A binder for this site on a bacterial MIP18 family-like domain-containing protein has to meet several kinds of chemistry at once. The target offers a largely nonpolar helical face, a strand edge whose backbone can take hydrogen bonds, charged and polar side chains along that strand, and a tryptophan in the following loop. All structures and outcomes described here are computed predictions, not measurements.

Target sequence: MTDKNIDETKTIPSEEEIKNVLMAVEDPEIHINIIDLGLIYKIERDEINHQVSVDMTLTTPACPYGPQLLGQTHAILARLPNVKDVKINTVWSPKWDPRVHASESAQMMLGLI

Starting minibinder sequence: DFLEIARVLFEALEERGDVDFSGGGKLQLSFDPDDRRTVILRATADEDLLQYLRSYLAANLPDYTFRIERIR

The two are predicted to dock like this:
Amino acid sequence: MTDKNIDETKTIPSEEEIKNVLMAVEDPEIHINIIDLGLIYKIERDEINHQVSVDMTLTTPACPYGPQLLGQTHAILARLPNVKDVKINTVWSPKWDPRVHASESAQMMLGLI
Amino acid sequence: DFLEIARVLFEALEERGDVDFSGGGKLQLSFDPDDRRTVILRATADEDLLQYLRSYLAANLPDYTFRIERIR
């Protein structure tokens, strides 16, 4: 049973905690998590409204798995303690570039280095 | 649920065929925190695209109310 308590006097998870749970979300074609791929451009925490907002992009503009990634990202964030609301912003600027945005380990997995 | 809404939204964009966000567009999707039957969609789009999305989403997800707003 997921025990989701909203206590308006308590804080929502930190940015580090949010990144850690997002590491469970992987791109289904590449099989690398969206944090290491650099698909999360911004995480915003609104303590007053108990809201988490993320700017995320997709590896290609026509990614056929985009809805699945958005859905998985939304679901994992919505389960976080003290989070009332989750906003998912799909953005395409700056254009995703794995040589810039992906972690070193992800770039090795992709064969870029 | 969020996945189903995202699937219908991306299906609408794909079927339209002339939508290009590569120039810096944004597409924000969330539920109204006070009413889970209301979906908020904010997009960088002209009025023709917004009307298309409004009609498409209303037809394919009739259990939801959509508030569709332009990002300027």

The 72-residue binder lays its first helix against target Pro67, Leu70 and His74, and pairs its first strand with target Ile88 and Thr90. Each variant is made by editing the template, meaning the best binder so far, and is compared with it.

The first variant carries L29F and S30M in the binder strand, where Leu29 forms a backbone hydrogen bond with target Ile88 and Ser30 rests against target Lys87. The result is predicted to be a far looser binder than the template. It cannot be placed reliably on the target. A rigid ring at position 29 may crowd the paired strands, although the two edits are not separated.

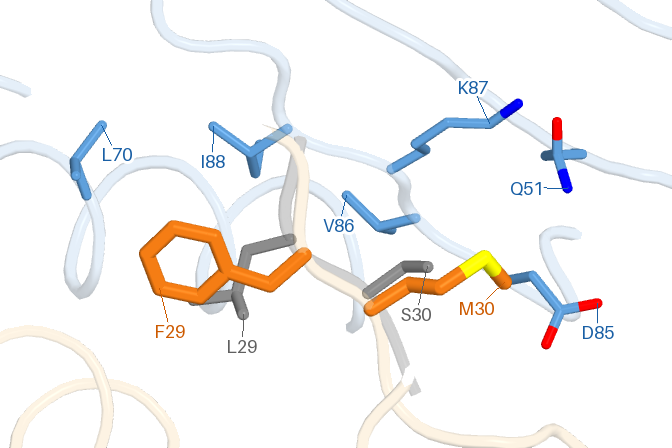
L29F and S30M near target Leu70, Lys87 and Ile88, with old side chains in gray, new ones in orange and target residues in blue. Dashes in these pictures mark polar contacts in a single prediction; only those that persist from model to model count as bonds in the text.

Q28E and L29M alter binder Gln28, which hydrogen-bonds to target Asn89, and the neighboring Leu29. Given these edits, the binder is expected to bind worse. Met29 keeps the backbone bond to target Ile88, while Glu28 touches Asn89 without hydrogen-bonding to it. Trading an amide for a carboxylate removes a hydrogen-bond donor, which may account for the loss.

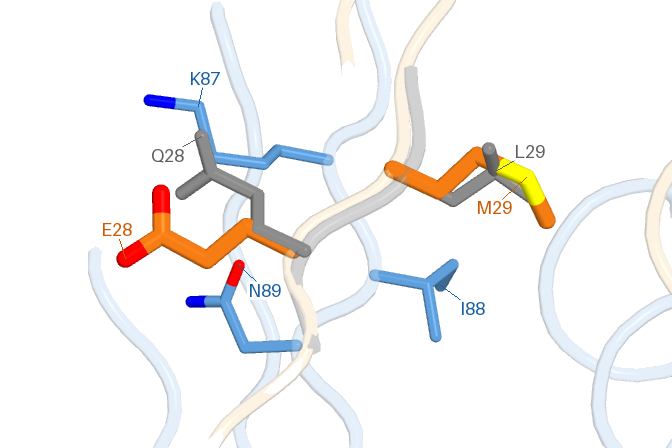
Q28E and L29M beside target Lys87, Ile88 and Asn89.

The binder is next changed by L29A, opposite target Ile88, and R36K, in a loop where Arg36 hydrogen-bonds to the backbone of target Lys84. Predicted binding is impaired. Ala29 preserves the strand pairing, but Lys36 only grazes Lys84, and binder Phe2 and Pro33 lose contact with target Leu70 and Asp85, respectively. Either the missing loop bond or the reduced bulk at position 29 could loosen the fit.

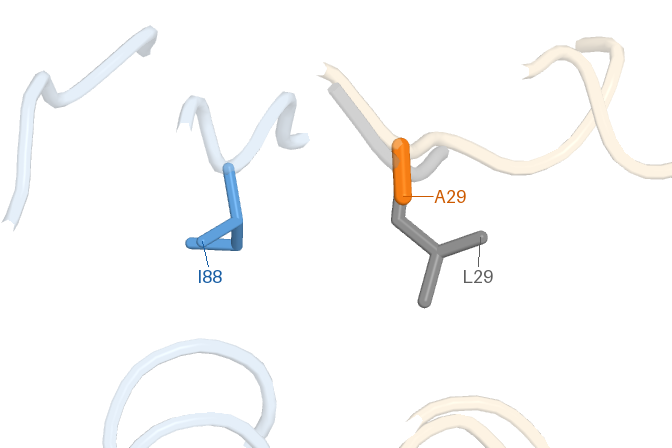
L29A opposite target Ile88.

F10L and F21N replace two binder aromatics: Phe10, which lies against target Leu58, Pro67 and Leu70, and Phe21, which meets target Trp92. This variant is modelled as a looser binder than the template. Its placement is too uncertain to assign contacts. Both edits shrink the nonpolar surface available for burial, a plausible cause.

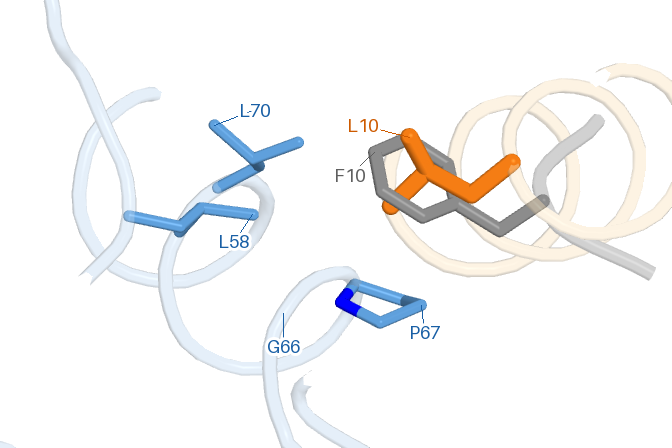
F10L among target Leu58, Gly66, Pro67 and Leu70.

A6F enlarges binder Ala6, which touches target Pro67, and R36N replaces the arginine bonded to the backbone of target Lys84. With both, the binder is expected to bind about as well as before, and the template is kept. Phe6 reaches target Pro67, Leu70 and Ile88, Asn36 meets target Met1, and binder Ser30 gains a hydrogen bond to target Lys87. However, binder Phe2 loses Leu70 and Ile88, and binder Leu3 loses Pro67, suggesting that the new ring largely takes over surface its neighbors already covered.

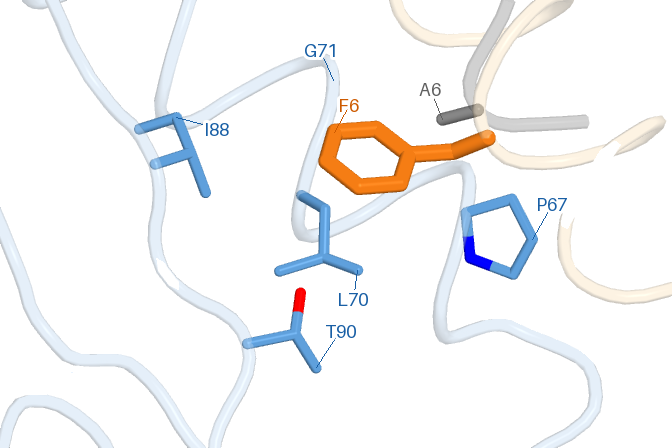
A6F near target Pro67, Leu70 and Ile88.

F21R and Q28E put charges where binder Phe21 contacts target Trp92 and binder Gln28 bonds to target Asn89. The computed consequence is weaker binding. Arg21 still lies against Trp92, and Glu28 exchanges the Asn89 hydrogen bond for a salt bridge with target Lys87. The ion pair apparently does not repay the loss of the amide, the aromatic ring, or both.

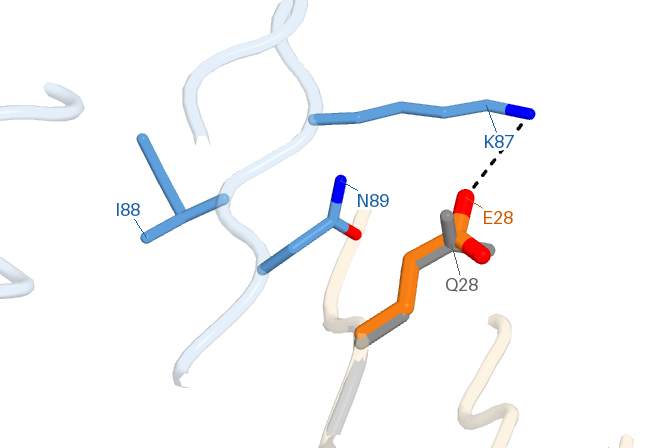
Q28E alongside target Lys87, Ile88 and Asn89.

F2I and G24E affect binder Phe2, nestled among target Leu70, His74 and Ile88, and binder Gly24, a loop residue that only brushes target Ser93. The predicted result is a much looser binder, with no dependable bound arrangement. Branched isoleucine may fail to fill the space of the ring, or the loop may need the flexibility of glycine.

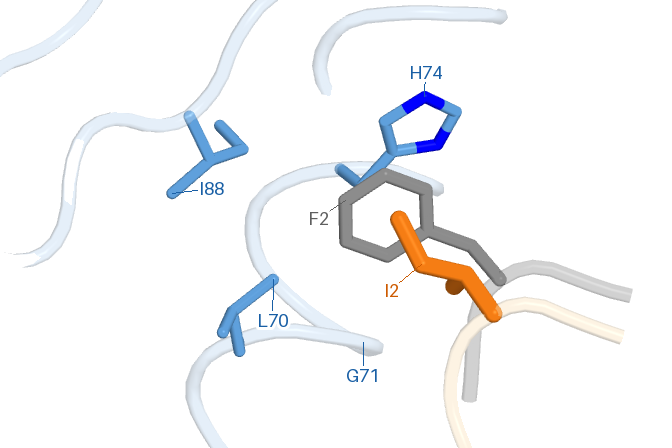
F2I facing target Leu70, Gly71, His74 and Ile88.

L3Y and F31V replace binder Leu3, which touches target Pro67, and binder Phe31, which touches target His74. Given this pair, the binder is expected to bind better, and the variant becomes the template. Tyr3 spans target Pro67 and Gln68, whereas Val31 leaves His74 and makes only glancing contact with target Asp85. Binder Phe10 also gains target Gly66, and binder Ser30 hydrogen-bonds to target Lys87. Broader coverage of the target helix by tyrosine is a reasonable explanation, though the smaller residue at position 31 may also help the binder settle.

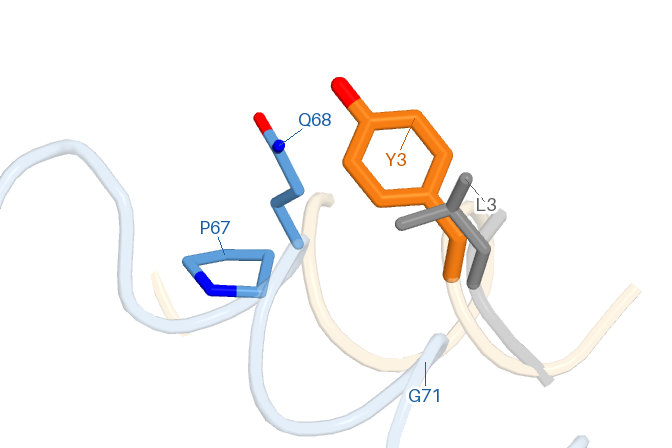
L3Y beside target Pro67, Gln68 and Gly71.

F2H and A6S make the binder helix more polar where Phe2 contacts target Leu70, His74 and Ile88 and Ala6 now contacts target Pro67 and Leu70. What follows is a severe impairment of predicted binding, and no reliable complex emerges. Burying polar groups against this mostly nonpolar patch probably costs them their water without supplying new partners.

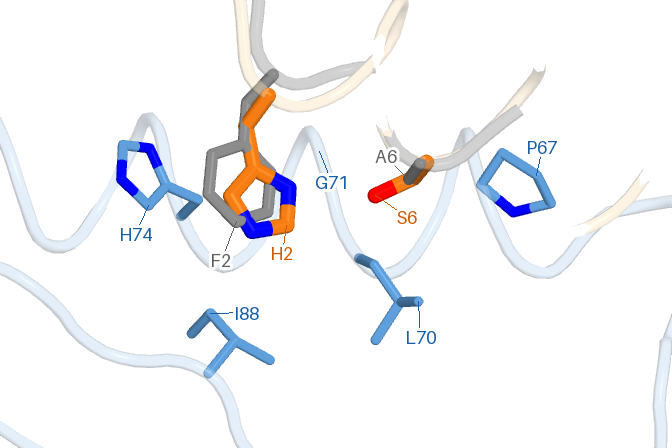
F2H and A6S near target Pro67, Leu70, His74 and Ile88.

F2M and F10W exchange that same Phe2, along with binder Phe10 at target Leu58, Gly66, Pro67 and Leu70, for other large hydrophobic residues. The variant is predicted to be about as tight a binder as the template, which stays. Met2 retains Leu70 and His74 but not Ile88, Trp10 trades Leu58 for target Thr90, and binder Leu29 picks up Leu70. The nonpolar contact seems to be redistributed with little net change.

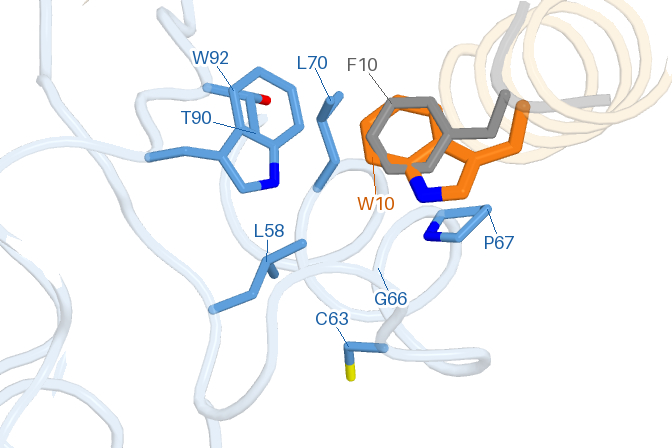
F10W among target Leu58, Gly66, Pro67, Leu70 and Thr90.

G25L adds a side chain to binder Gly25, which skims target Thr90, Val91 and Trp92, while L29M alters the residue paired with target Ile88. So edited, the binder is expected to bind better, and both edits are carried forward. Leu25 rests against Trp92, Met29 keeps its backbone bond, and binder Phe21 gains target Pro61, although binder Ser30 loses its hydrogen bond to target Lys87. Since L29M also appears in an earlier, poorer variant, added burial of the tryptophan is the likelier cause, but neither edit is tested alone.

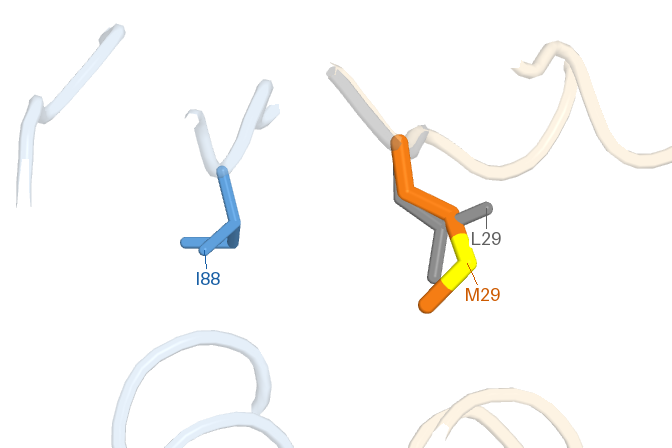
L29M opposite target Ile88.

Q28E and A58E change binder Gln28, which touches target Lys87 and hydrogen-bonds to target Asn89, and binder Ala58, a second-helix residue with no persistent target contact. Modelled binding is impaired. Glu28 again forms the Lys87 salt bridge at the expense of the Asn89 hydrogen bond, and Glu58 makes no lasting contact. The exchange at position 28 looks unfavorable in this setting, though an indirect effect of Glu58 cannot be excluded.

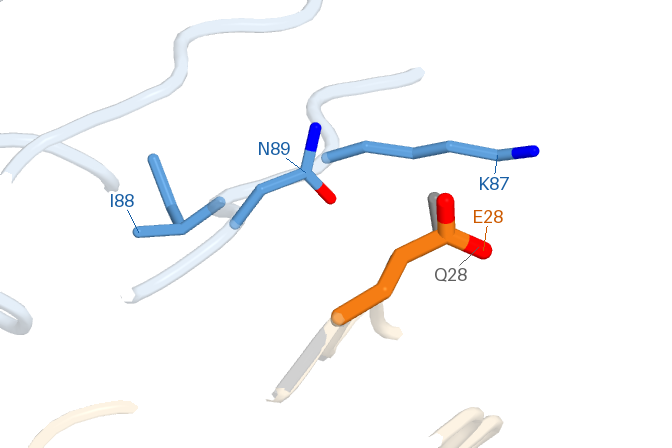
Q28E with target Lys87, Ile88 and Asn89.

K26R and Q28E are evaluated together, replacing binder Lys26, which lies against target Asn89 and Val91, and the same Asn89-bonded Gln28. The result is predicted to be a tighter binder and becomes the template. Arg26 keeps the contacts of the lysine and adds a salt bridge to target Asp55, while Glu28 bridges to target Lys87. Every earlier Glu28 variant has lysine at position 26 and fares worse, which points to the arginine. Its longer reach probably lets the binder strand complement both target charges.

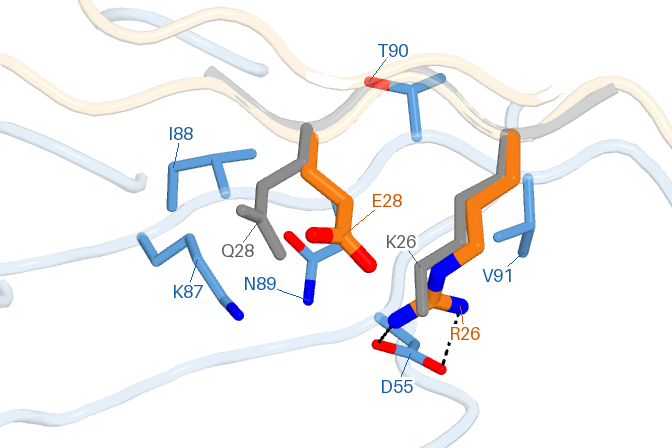
K26R and Q28E across from target Asp55, Lys87, Asn89 and Val91.

L27Y and E28P replace binder Leu27, which shares a backbone hydrogen bond with target Thr90 and touches target Trp92, and binder Glu28, the partner of target Lys87. With these edits, the binder is expected to bind far worse. Its position on the target is unresolved. Proline lacks an amide hydrogen, fits strands poorly and cannot form the salt bridge, so it is a likely cause; the bulkier tyrosine may also interfere.

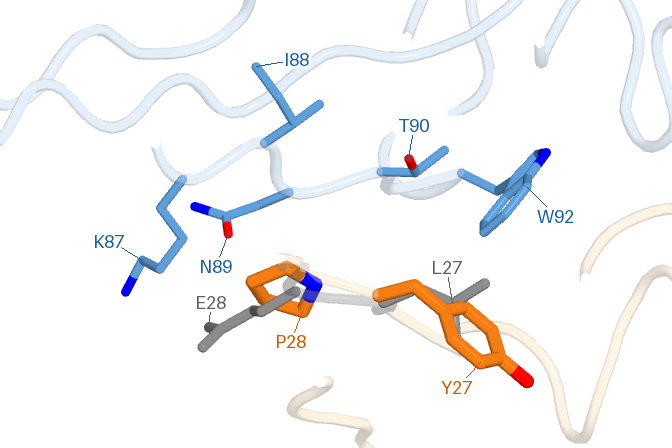
L27Y and E28P, overlaid on the template's pose, near target Lys87, Asn89, Thr90 and Trp92.

The binder is changed by F10P and R26F, where Phe10 contacts target Leu58, Pro67, Leu70 and Trp92 and Arg26 pairs with target Asp55. Predicted binding falls sharply, and no trustworthy placement is found. Proline probably distorts the helix while removing a central ring, and phenylalanine offers Asp55 no countercharge, so either edit could be responsible.

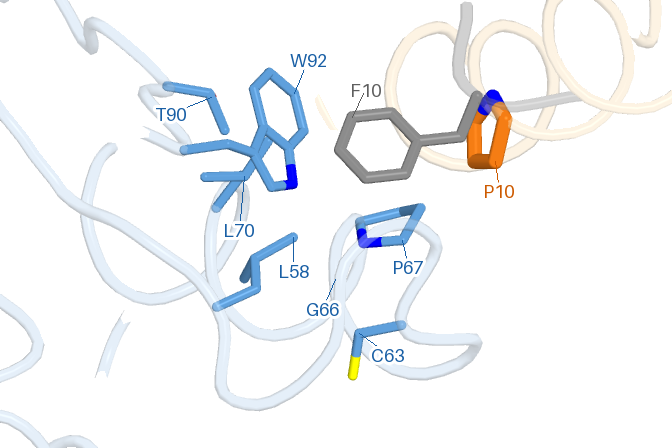
F10P, overlaid on the template's pose, among target Leu58, Pro67, Leu70 and Trp92.

Y3A and R26K shorten binder Tyr3, which covers target Pro67 and Gln68, and restore lysine in place of the arginine paired with target Asp55. The variant is computed to be a far looser binder than the template. Ala3 scarcely reaches target Pro67 and Gly71, and Lys26 keeps target Asn89 and Val91 but lacks the salt bridge. Binder Ala6 also loses target Leu70, while binder Phe2 gains Gly71. The outcome is consistent with roles for both the tyrosine and the arginine, without showing which matters more.

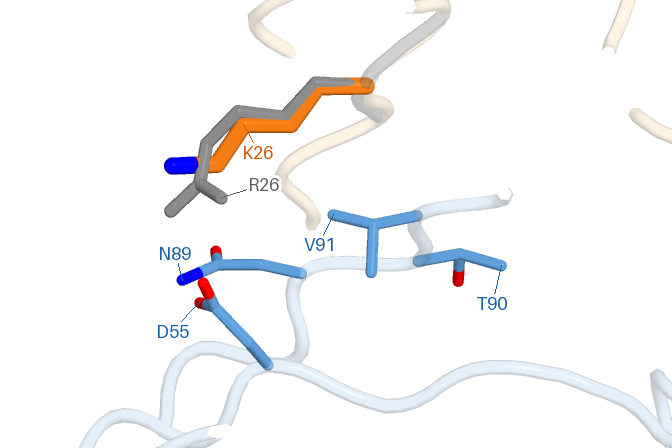
R26K near target Asp55, Asn89 and Val91.

The best design overall is the template produced by K26R and Q28E, which also carries L3Y, F31V, G25L and L29M. It is predicted to bind far better than the starting design, and its interface is modelled with confidence.

Final sequence: DFYEIARVLFEALEERGDVDFSGGLRLEMSVDPDDRRTVILRATADEDLLQYLRSYLAANLPDYTFRIERIR

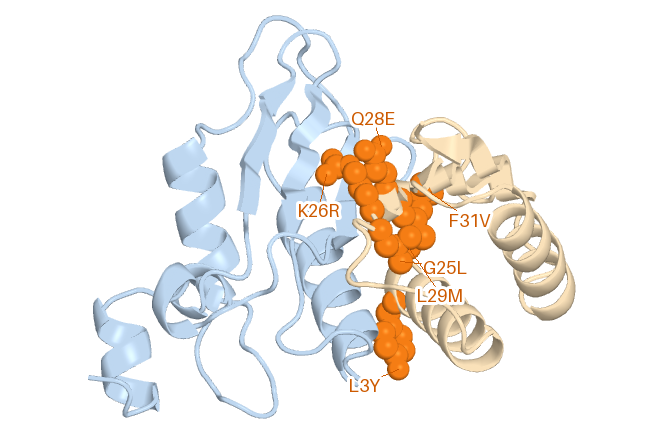
The whole final complex, with the target in pale blue, the binder in pale orange and side chains that differ from the start as orange spheres.

The predictions favor a binder helix that presents large hydrophobic side chains to the surface around target Pro67 and Leu70. Phenylalanine suits binder positions 2 and 10, with methionine and tryptophan tolerated there as a pair. Tyrosine at position 3 extends coverage to target Gln68, and alanine is sufficient at position 6. Around target Trp92, the preference is for a nonpolar cluster of binder Phe21, Leu25 and Leu27.

Along the strand, the favored binder keeps backbone hydrogen bonds from positions 27 and 29 to target Thr90 and Ile88, with methionine or leucine at 29. It sets Arg26 against target Asp55 and Glu28 against target Lys87, and the glutamate is favored only alongside that arginine. Because the edits come in pairs, the liabilities are inferred, but the predictions argue against proline in the contacting helix or strand, polar residues at positions 2, 6 and 21, smaller side chains at 3 and 10, and either alanine or phenylalanine at 29.